# A minibinder against a PemK/MazF family toxin

The target is a type II toxin-antitoxin system PemK/MazF family toxin from Faecalibaculum rodentium: MNKLLFHPGDIIANVNFSPVTGHEQAKIRPALIVSSADYQRLTGLCVVVPISSNTKPYPMHVPLDERTSTYGCIYAEHPRAMDLVARQAVKKEECPQDILDEVLKRVALIFPNTSYDID

The starting design is an 84-residue minibinder: DHMFDFSEIFSEVSGDKELSEIMTEFGLAAFHAFLKNKGNMRKWLEDMIKLAKELIEKLEKAGASKKALRLARRQLRKLEKAAQ

Predicted starting complex, target first:
Amino acid sequence: MNKLLFHPGDIIANVNFSPVTGHEQAKIRPALIVSSADYQRLTGLCVVVPISSNTKPYPMHVPLDERTSTYGCIYAEHPRAMDLVARQAVKKEECPQDILDEVLKRVALIFPNTSYDID
Amino acid sequence: DHMFDFSEIFSEVSGDKELSEIMTEFGLAAFHAFLKNKGNMRKWLEDMIKLAKELIEKLEKAGASKKALRLARRQLRKLEKAAQ
């Protein structure tokens, strides 16, 4: 039976980011996968970053554009490790590669001394 | 099927904010180790053993259930065996 594997660039619908200590309210948001399928195969976990409709400019935010039906900015400064299978995650679409590359550059800043290379 | 099953621990503690934050921190540290080691499984396993020991200590201090601790200790044993 095929295991549900998520790949970098997958946009997941309706992820519950609760309990997130930095938030005043629990929010259901789309999320972008930034971890590899190999990481998920090894651990059962994925690492995601949230997508928010709050598009206020900020250096760590990467805006989506018309190539996706998902609207908003990717908040690369807020990675979260999650068990997406247990959260009943549903892949919605794929993020364009150029946008994903910009996100991965910013995520690499959060994990120092790494070479974050999806190529 | 997963080689190591940290997901089950996440599920066991999901109702407790402090325990869930400990698991999130562990997951991010494990991901950092994965990126840092660039597919060198031996080095990743060495890091994971250290992280799993720290995880067990933190879960225990935070009052995690006996079941959560058994699950975590089982994964530590799997990591140690894989690193032999």

Binder helix 2 lies across a largely hydrophobic target surface formed by Y39, V47, P79 and F111, bordered by R80 and the tail around Y116. The binder's N-terminal residues hydrogen-bond to the target backbone from Q40 to T43. All structures here are modeled, and every statement about binding is a prediction drawn from them rather than a measurement.

Each trial makes replacements in the template, the best design so far. Replacements always name binder residues, and the partners they touch belong to the target.

Trial 1. E25G+L35N+E57K changes L35, which rests against target F111, T114 and Y116, and two glutamates without lasting contacts. If tested, it is predicted to come out about level with the template, which stays. N35 only grazes F111, while binder I22 and F26 pick up target Y116, so gains may offset losses.

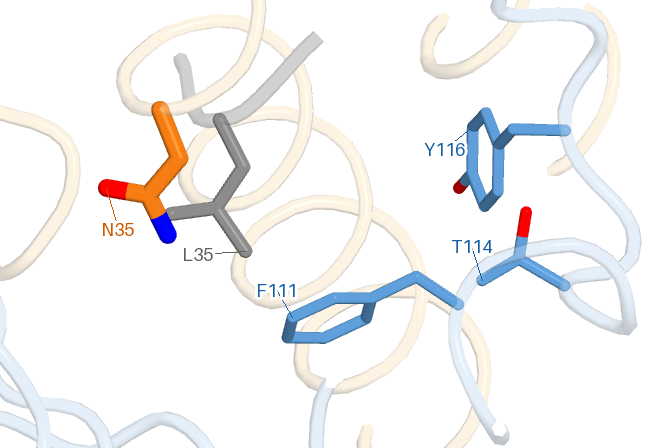
L35N beside target F111, T114 and Y116, with the old side chain gray, the new one orange and target residues blue. Dashes in these pictures mark polar contacts in a single prediction; the text goes by what most predictions agree on, which may be fewer bonds.

Trial 2. S11H+F31L+L55F changes F31, seated among target S35, Y39, V47 and F111. Binder S11 brushes D83 and A86, and L55 has no regular partner. By prediction, the combination probably impairs binding severely, and it is dropped. The variant cannot be placed reliably on the target, so no new contacts tell us which replacement matters.

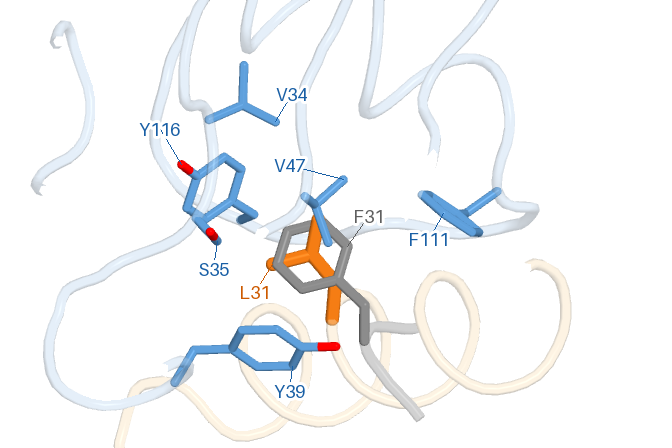
F31L among target S35, Y39, V47 and F111.

Trial 3. E25G+F31L pairs the same replacement of the F31 ring with glycine at E25, which has no settled contact. There is reason to expect much weaker binding, and the template stays. No dependable binding arrangement emerges. A smaller side chain and a helix-loosening glycine might together unsettle helix 2 in this background, but neither is tested alone.

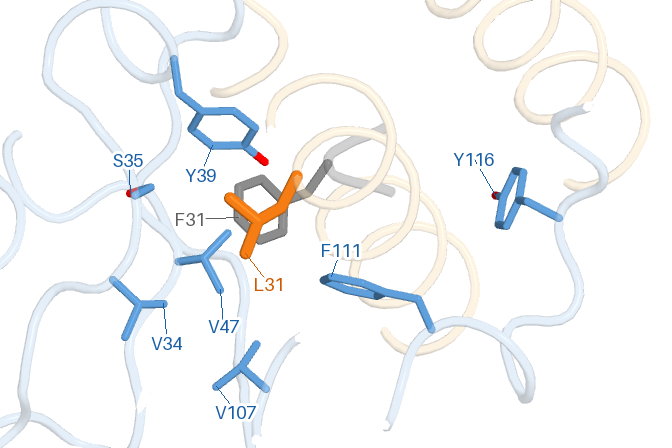
F31L with target Y39, V47, V107 and F111.

Trial 4. S7A+F31L+L55F changes S7, which lies against target D83, along with the packed F31 and the unengaged L55. The prediction flags a possible large affinity loss, and the set is discarded. Again the binder's placement is uncertain. F31L is the common thread in trials 2 to 4, but it always has company, so its effect may depend on the surrounding sequence.

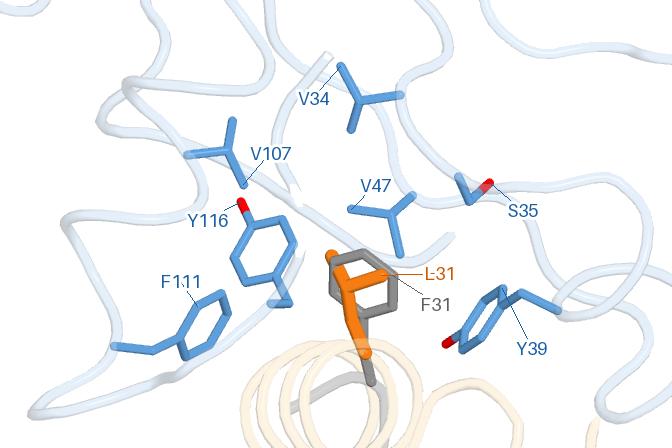
F31L near target V34, S35, Y39, V47 and F111.

Trial 5. G27W+K38Y puts aromatic rings at G27, whose backbone hydrogen-bonds to target Y39, and at loop residue K38, which touches S115. What this variant does to predicted binding is reduce it sharply, so the template stands. No trustworthy complex results. Glycine plausibly lets helix 2 approach closely where tryptophan would not fit, although K38Y may contribute.

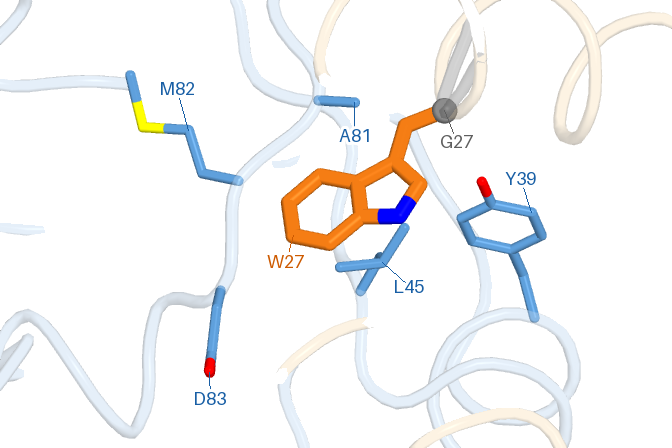
G27W laid onto the template's pose, near target Y39, L45, A81 and D83.

Trial 6. F10A+T24N+F31L changes F10, which leans on target L45, T24, which skims R80 and A81, and F31 in its site between Y39 and F111. If tested, it is expected to come out ahead, and it becomes the template. L31 keeps the ring's partners, while A10 nearly lets go of L45. N24 lies against R80 and hydrogen-bonds to the A81 backbone, and binder E21 gains a salt bridge to R80. Leucine can therefore serve at position 31, perhaps because these polar contacts help register the helix, though no single replacement can take the credit.

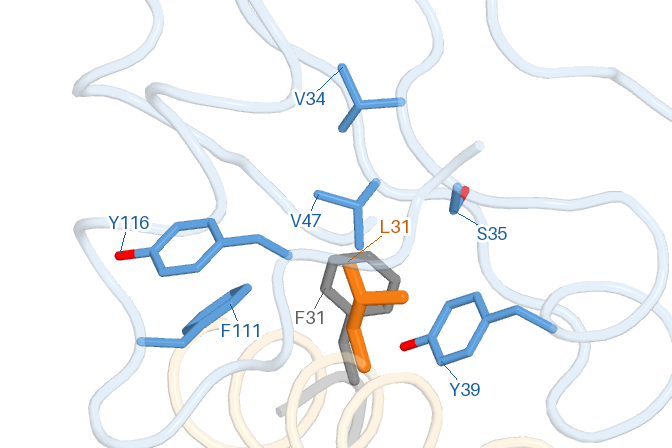
F31L surrounded by target S35, Y39, V47 and F111.

Trial 7. L28K+L31V alters two helix 2 leucines: L28 touches target V47 and P79, and L31 touches S35, Y39, V47 and F111. The pair probably does great harm to modeled binding and is set aside. The model finds no convincing placement. Burying lysine's charge would be costly, and valine is shorter and less suited to a helix, so either could be responsible.

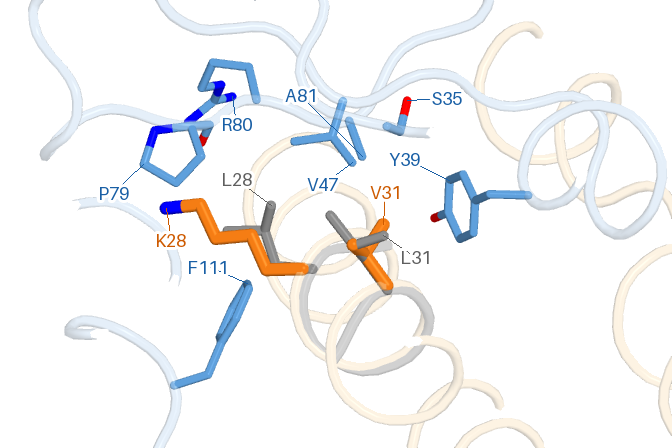
L28K+L31V laid onto the template's pose, with target Y39, V47, P79 and F111.

Trial 8. F6Y+E21K+K36A changes F6, which contacts target T43 and L45 and shares a backbone hydrogen bond with T43. It also changes E21, the partner of R80, and the unengaged K36. There is reason to expect far weaker binding, so nothing is kept. The bound geometry is unresolved, but lysine could repel R80, and tyrosine's hydroxyl may fit poorly near L45.

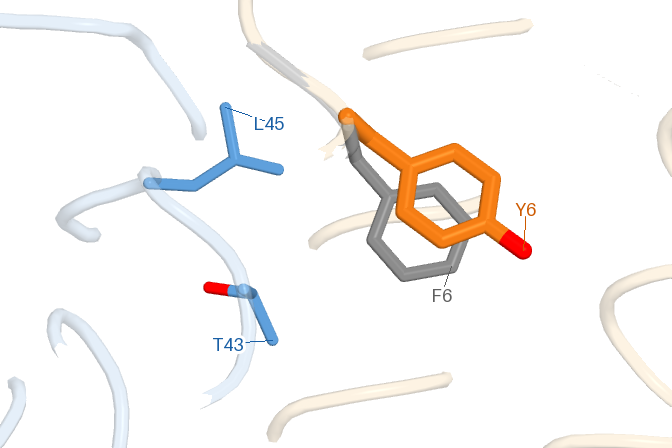
F6Y laid onto the template's pose, beside target T43 and L45.

Trial 9. F4Q+S14D+S20G changes F4, bonded backbone to backbone with target L42, S14, which grazes P19 and V20, and S20, which has no stable partner. The flag here is possibly no real change in predicted affinity, and the template stays. Q4 keeps the hydrogen bond, as suits a contact that needs no particular side chain. D14 forms a salt bridge with R87, but binder M3 loses its backbone bond to R41 and binder F6 leaves L45, which may cancel the benefit.

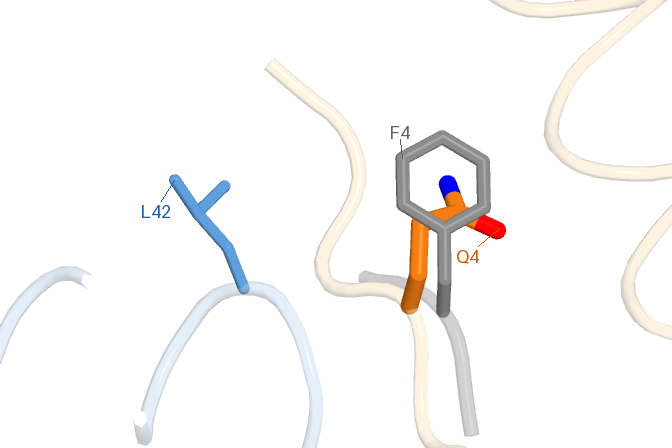
F4Q next to target L42.

Trial 10. D16L+L31M+H32F changes loop residue D16, lightly touching target P19, L31 in its hydrophobic site, and H32, against F111 and T114. What it does to computed binding is essentially nothing, and it is not adopted. L16 has no lasting contact, M31 trades F111 for V34, and F32 retains only F111. Flexible, nonpolar methionine seems an acceptable filler at position 31 in this combination.

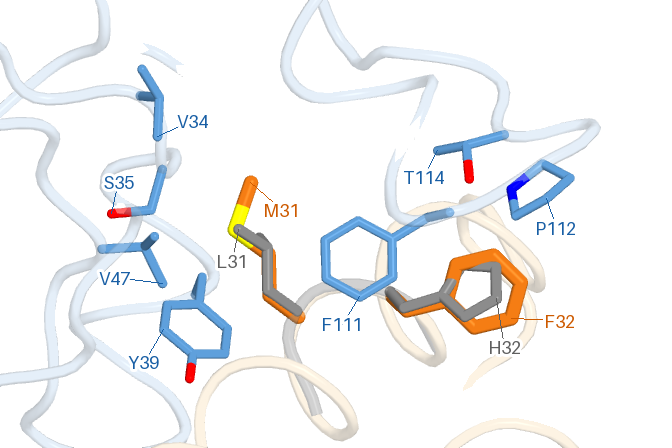
L31M+H32F with target V34, Y39, V47, F111 and T114.

Trial 11. S14T+D16E+L28Y changes two residues at the fringe of target P19, plus L28, which sits on V47 and P79. If tested, it is predicted to fall far behind the template, which remains. No reliable complex is available to inspect. Since the other replacements are mild and peripheral, the likeliest explanation is that tyrosine's bulk or polarity does not suit the space leucine occupies.

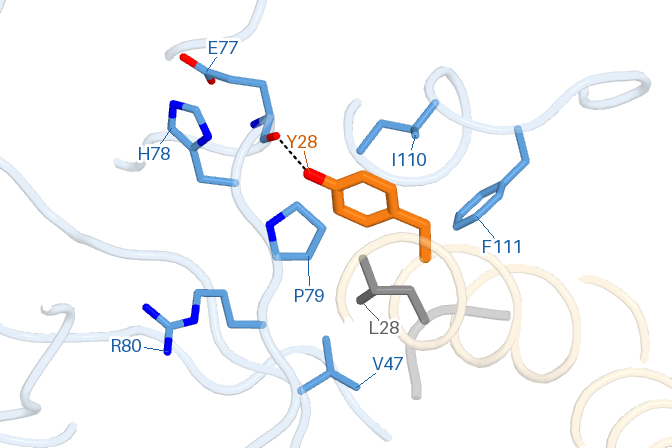
L28Y laid onto the template's pose, among target V47, P79, R80 and F111.

Trial 12. D5N+F34A changes D5, just in reach of target T43, and F34 in helix 2, which covers D38, Y39 and L42. The pair probably makes little difference to predicted binding and is not carried forward. N5 still grazes T43, while A34 loses the ring's contacts. The contacts do not explain why this costs so little.

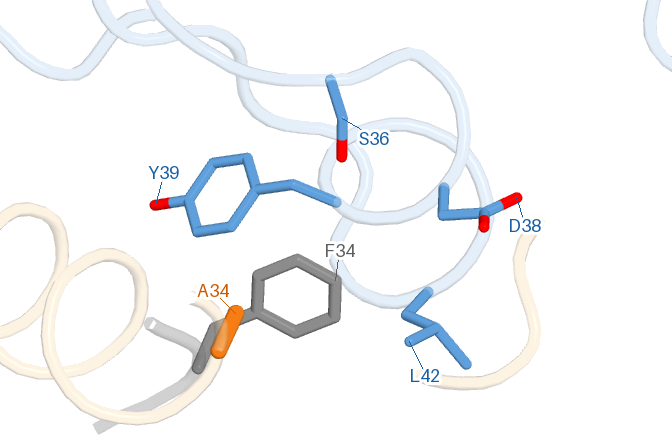
F34A beside target D38, Y39 and L42.

Trial 13. S20G+W44F changes the unengaged S20 and helix 3 residue W44, which meets target L42 and T43. There is reason to expect binding that is neither stronger nor weaker, so the template holds. G20 brushes R80, and F44 keeps L42 but not T43. A smaller aromatic ring apparently suffices here.

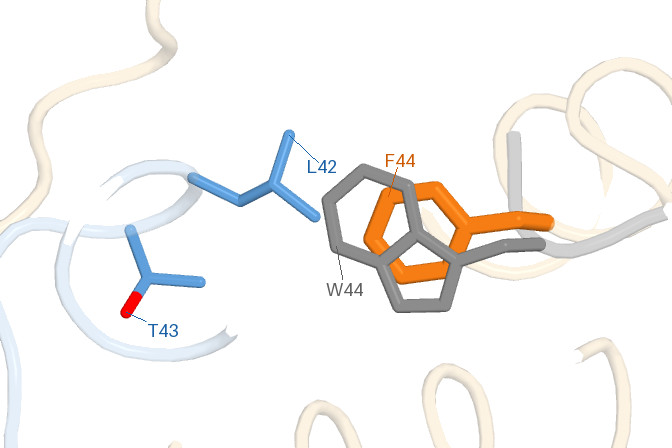
W44F against target L42 and T43.

Trial 14. H2Y+S11H changes H2, which touches target K3 and G44 and hydrogen-bonds to the Q40 backbone, and S11, now without a regular partner. The prediction flags a possible affinity gain, and the variant becomes the template. Y2 spreads across K3, Q40, R41 and G44 and hydrogen-bonds to Q40, whereas H11 finds no partner. The larger ring is the more plausible contributor, though it is not tested alone.

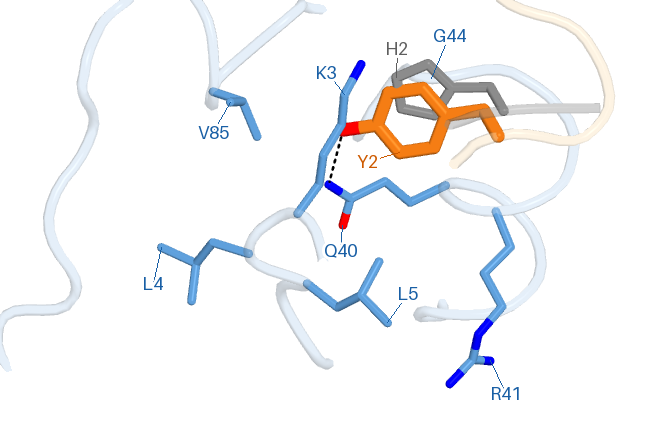
H2Y with target K3, Q40, R41 and G44.

Trial 15. S7A+E25G+L55F changes S7, against target D83, and E25 and L55, neither in sustained contact. What this variant does to predicted binding is improve it, and it becomes the template. A7 touches G44 as well as D83, G25 grazes T114 and Y116, and F55 reaches Y116 from helix 3. Binder I22 gains a backbone hydrogen bond to Y116 and binder N24 one to the P79 backbone, although Y2 loses its bond to Q40. The I22 bond also accompanies E25G in trial 1, suggesting that removing the glutamate makes room for the target's tail.

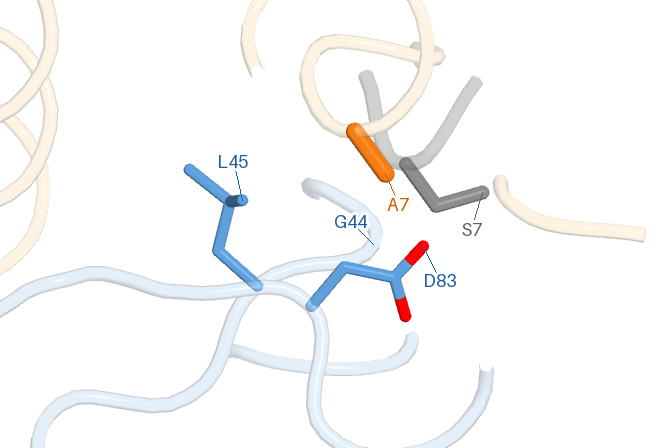
S7A near target G44, L45 and D83.

Trial 16. D1N+L28M+A29E changes D1, which skims target K3, L28, against V47, P79 and T114, and A29, against Y116 and I118. If tested, it is expected to come out far behind the template, and it is not kept. Its placement is too uncertain to show contacts. Glutamate may crowd the tail's nonpolar side chains with a charge, and methionine may not reproduce leucine's fit.

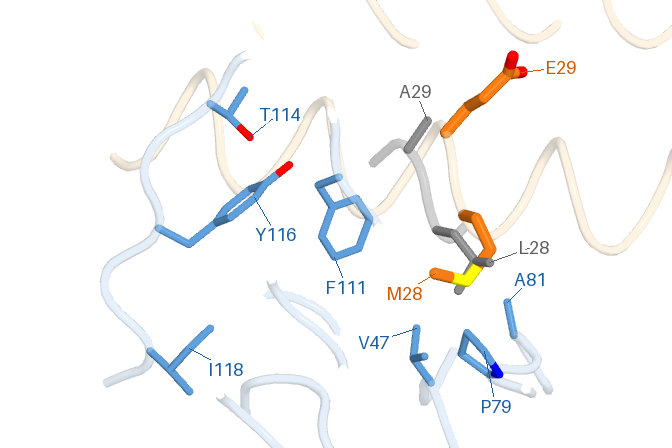
L28M+A29E with target V47, P79, T114, Y116 and I118.

The best design overall comes from trial 15, carries H2Y+S7A+F10A+S11H+T24N+E25G+F31L+L55F, and is predicted to bind far better than the start, with a confidently modeled interface: DYMFDFAEIAHEVSGDKELSEIMNGFGLAALHAFLKNKGNMRKWLEDMIKLAKEFIEKLEKAGASKKALRLARRQLRKLEKAAQ

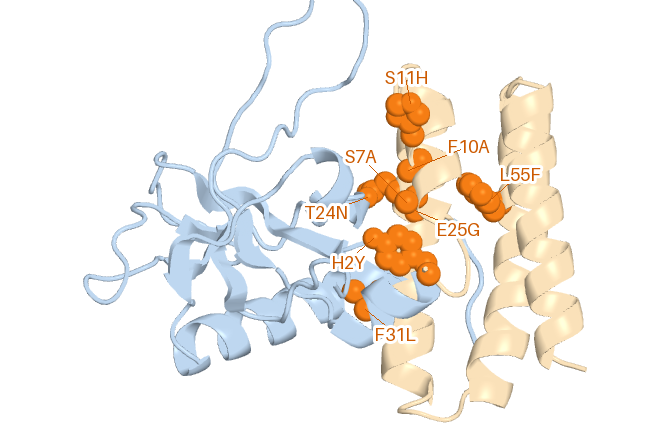
The final complex, with the target pale blue, the binder pale orange and side chains that differ from the start as orange spheres.

The predictions favor a closely fitting, nonpolar face on binder helix 2: glycine at 27 by target Y39, leucine at 28 on V47 and P79, and a sizeable hydrophobic residue at 31. Phenylalanine, leucine and methionine each serve at 31 in some background, though leucine also appears in large losses. Beside this core, the favored designs use binder E21 to pair with target R80 and binder N24 to hydrogen-bond to the neighboring backbone.

At the edges, the predictions favor backbone hydrogen bonds from binder positions 3, 4 and 6 to target R41, L42 and T43, with tyrosine at 2 alongside. Around target Y116, they favor small residues at binder 25 and 29 and an aromatic ring at 55. The side chains at binder 4, 34 and 44 appear more forgiving. They disfavor combinations that put bulk at binder 27, replace L28, put a charge at 29, shorten 31 to valine or face target R80 with a positive charge. Each warning comes from grouped replacements, and context matters: S7A, S11H, E25G, F31L and L55F all occur in variants with large predicted losses, yet all belong to the best design.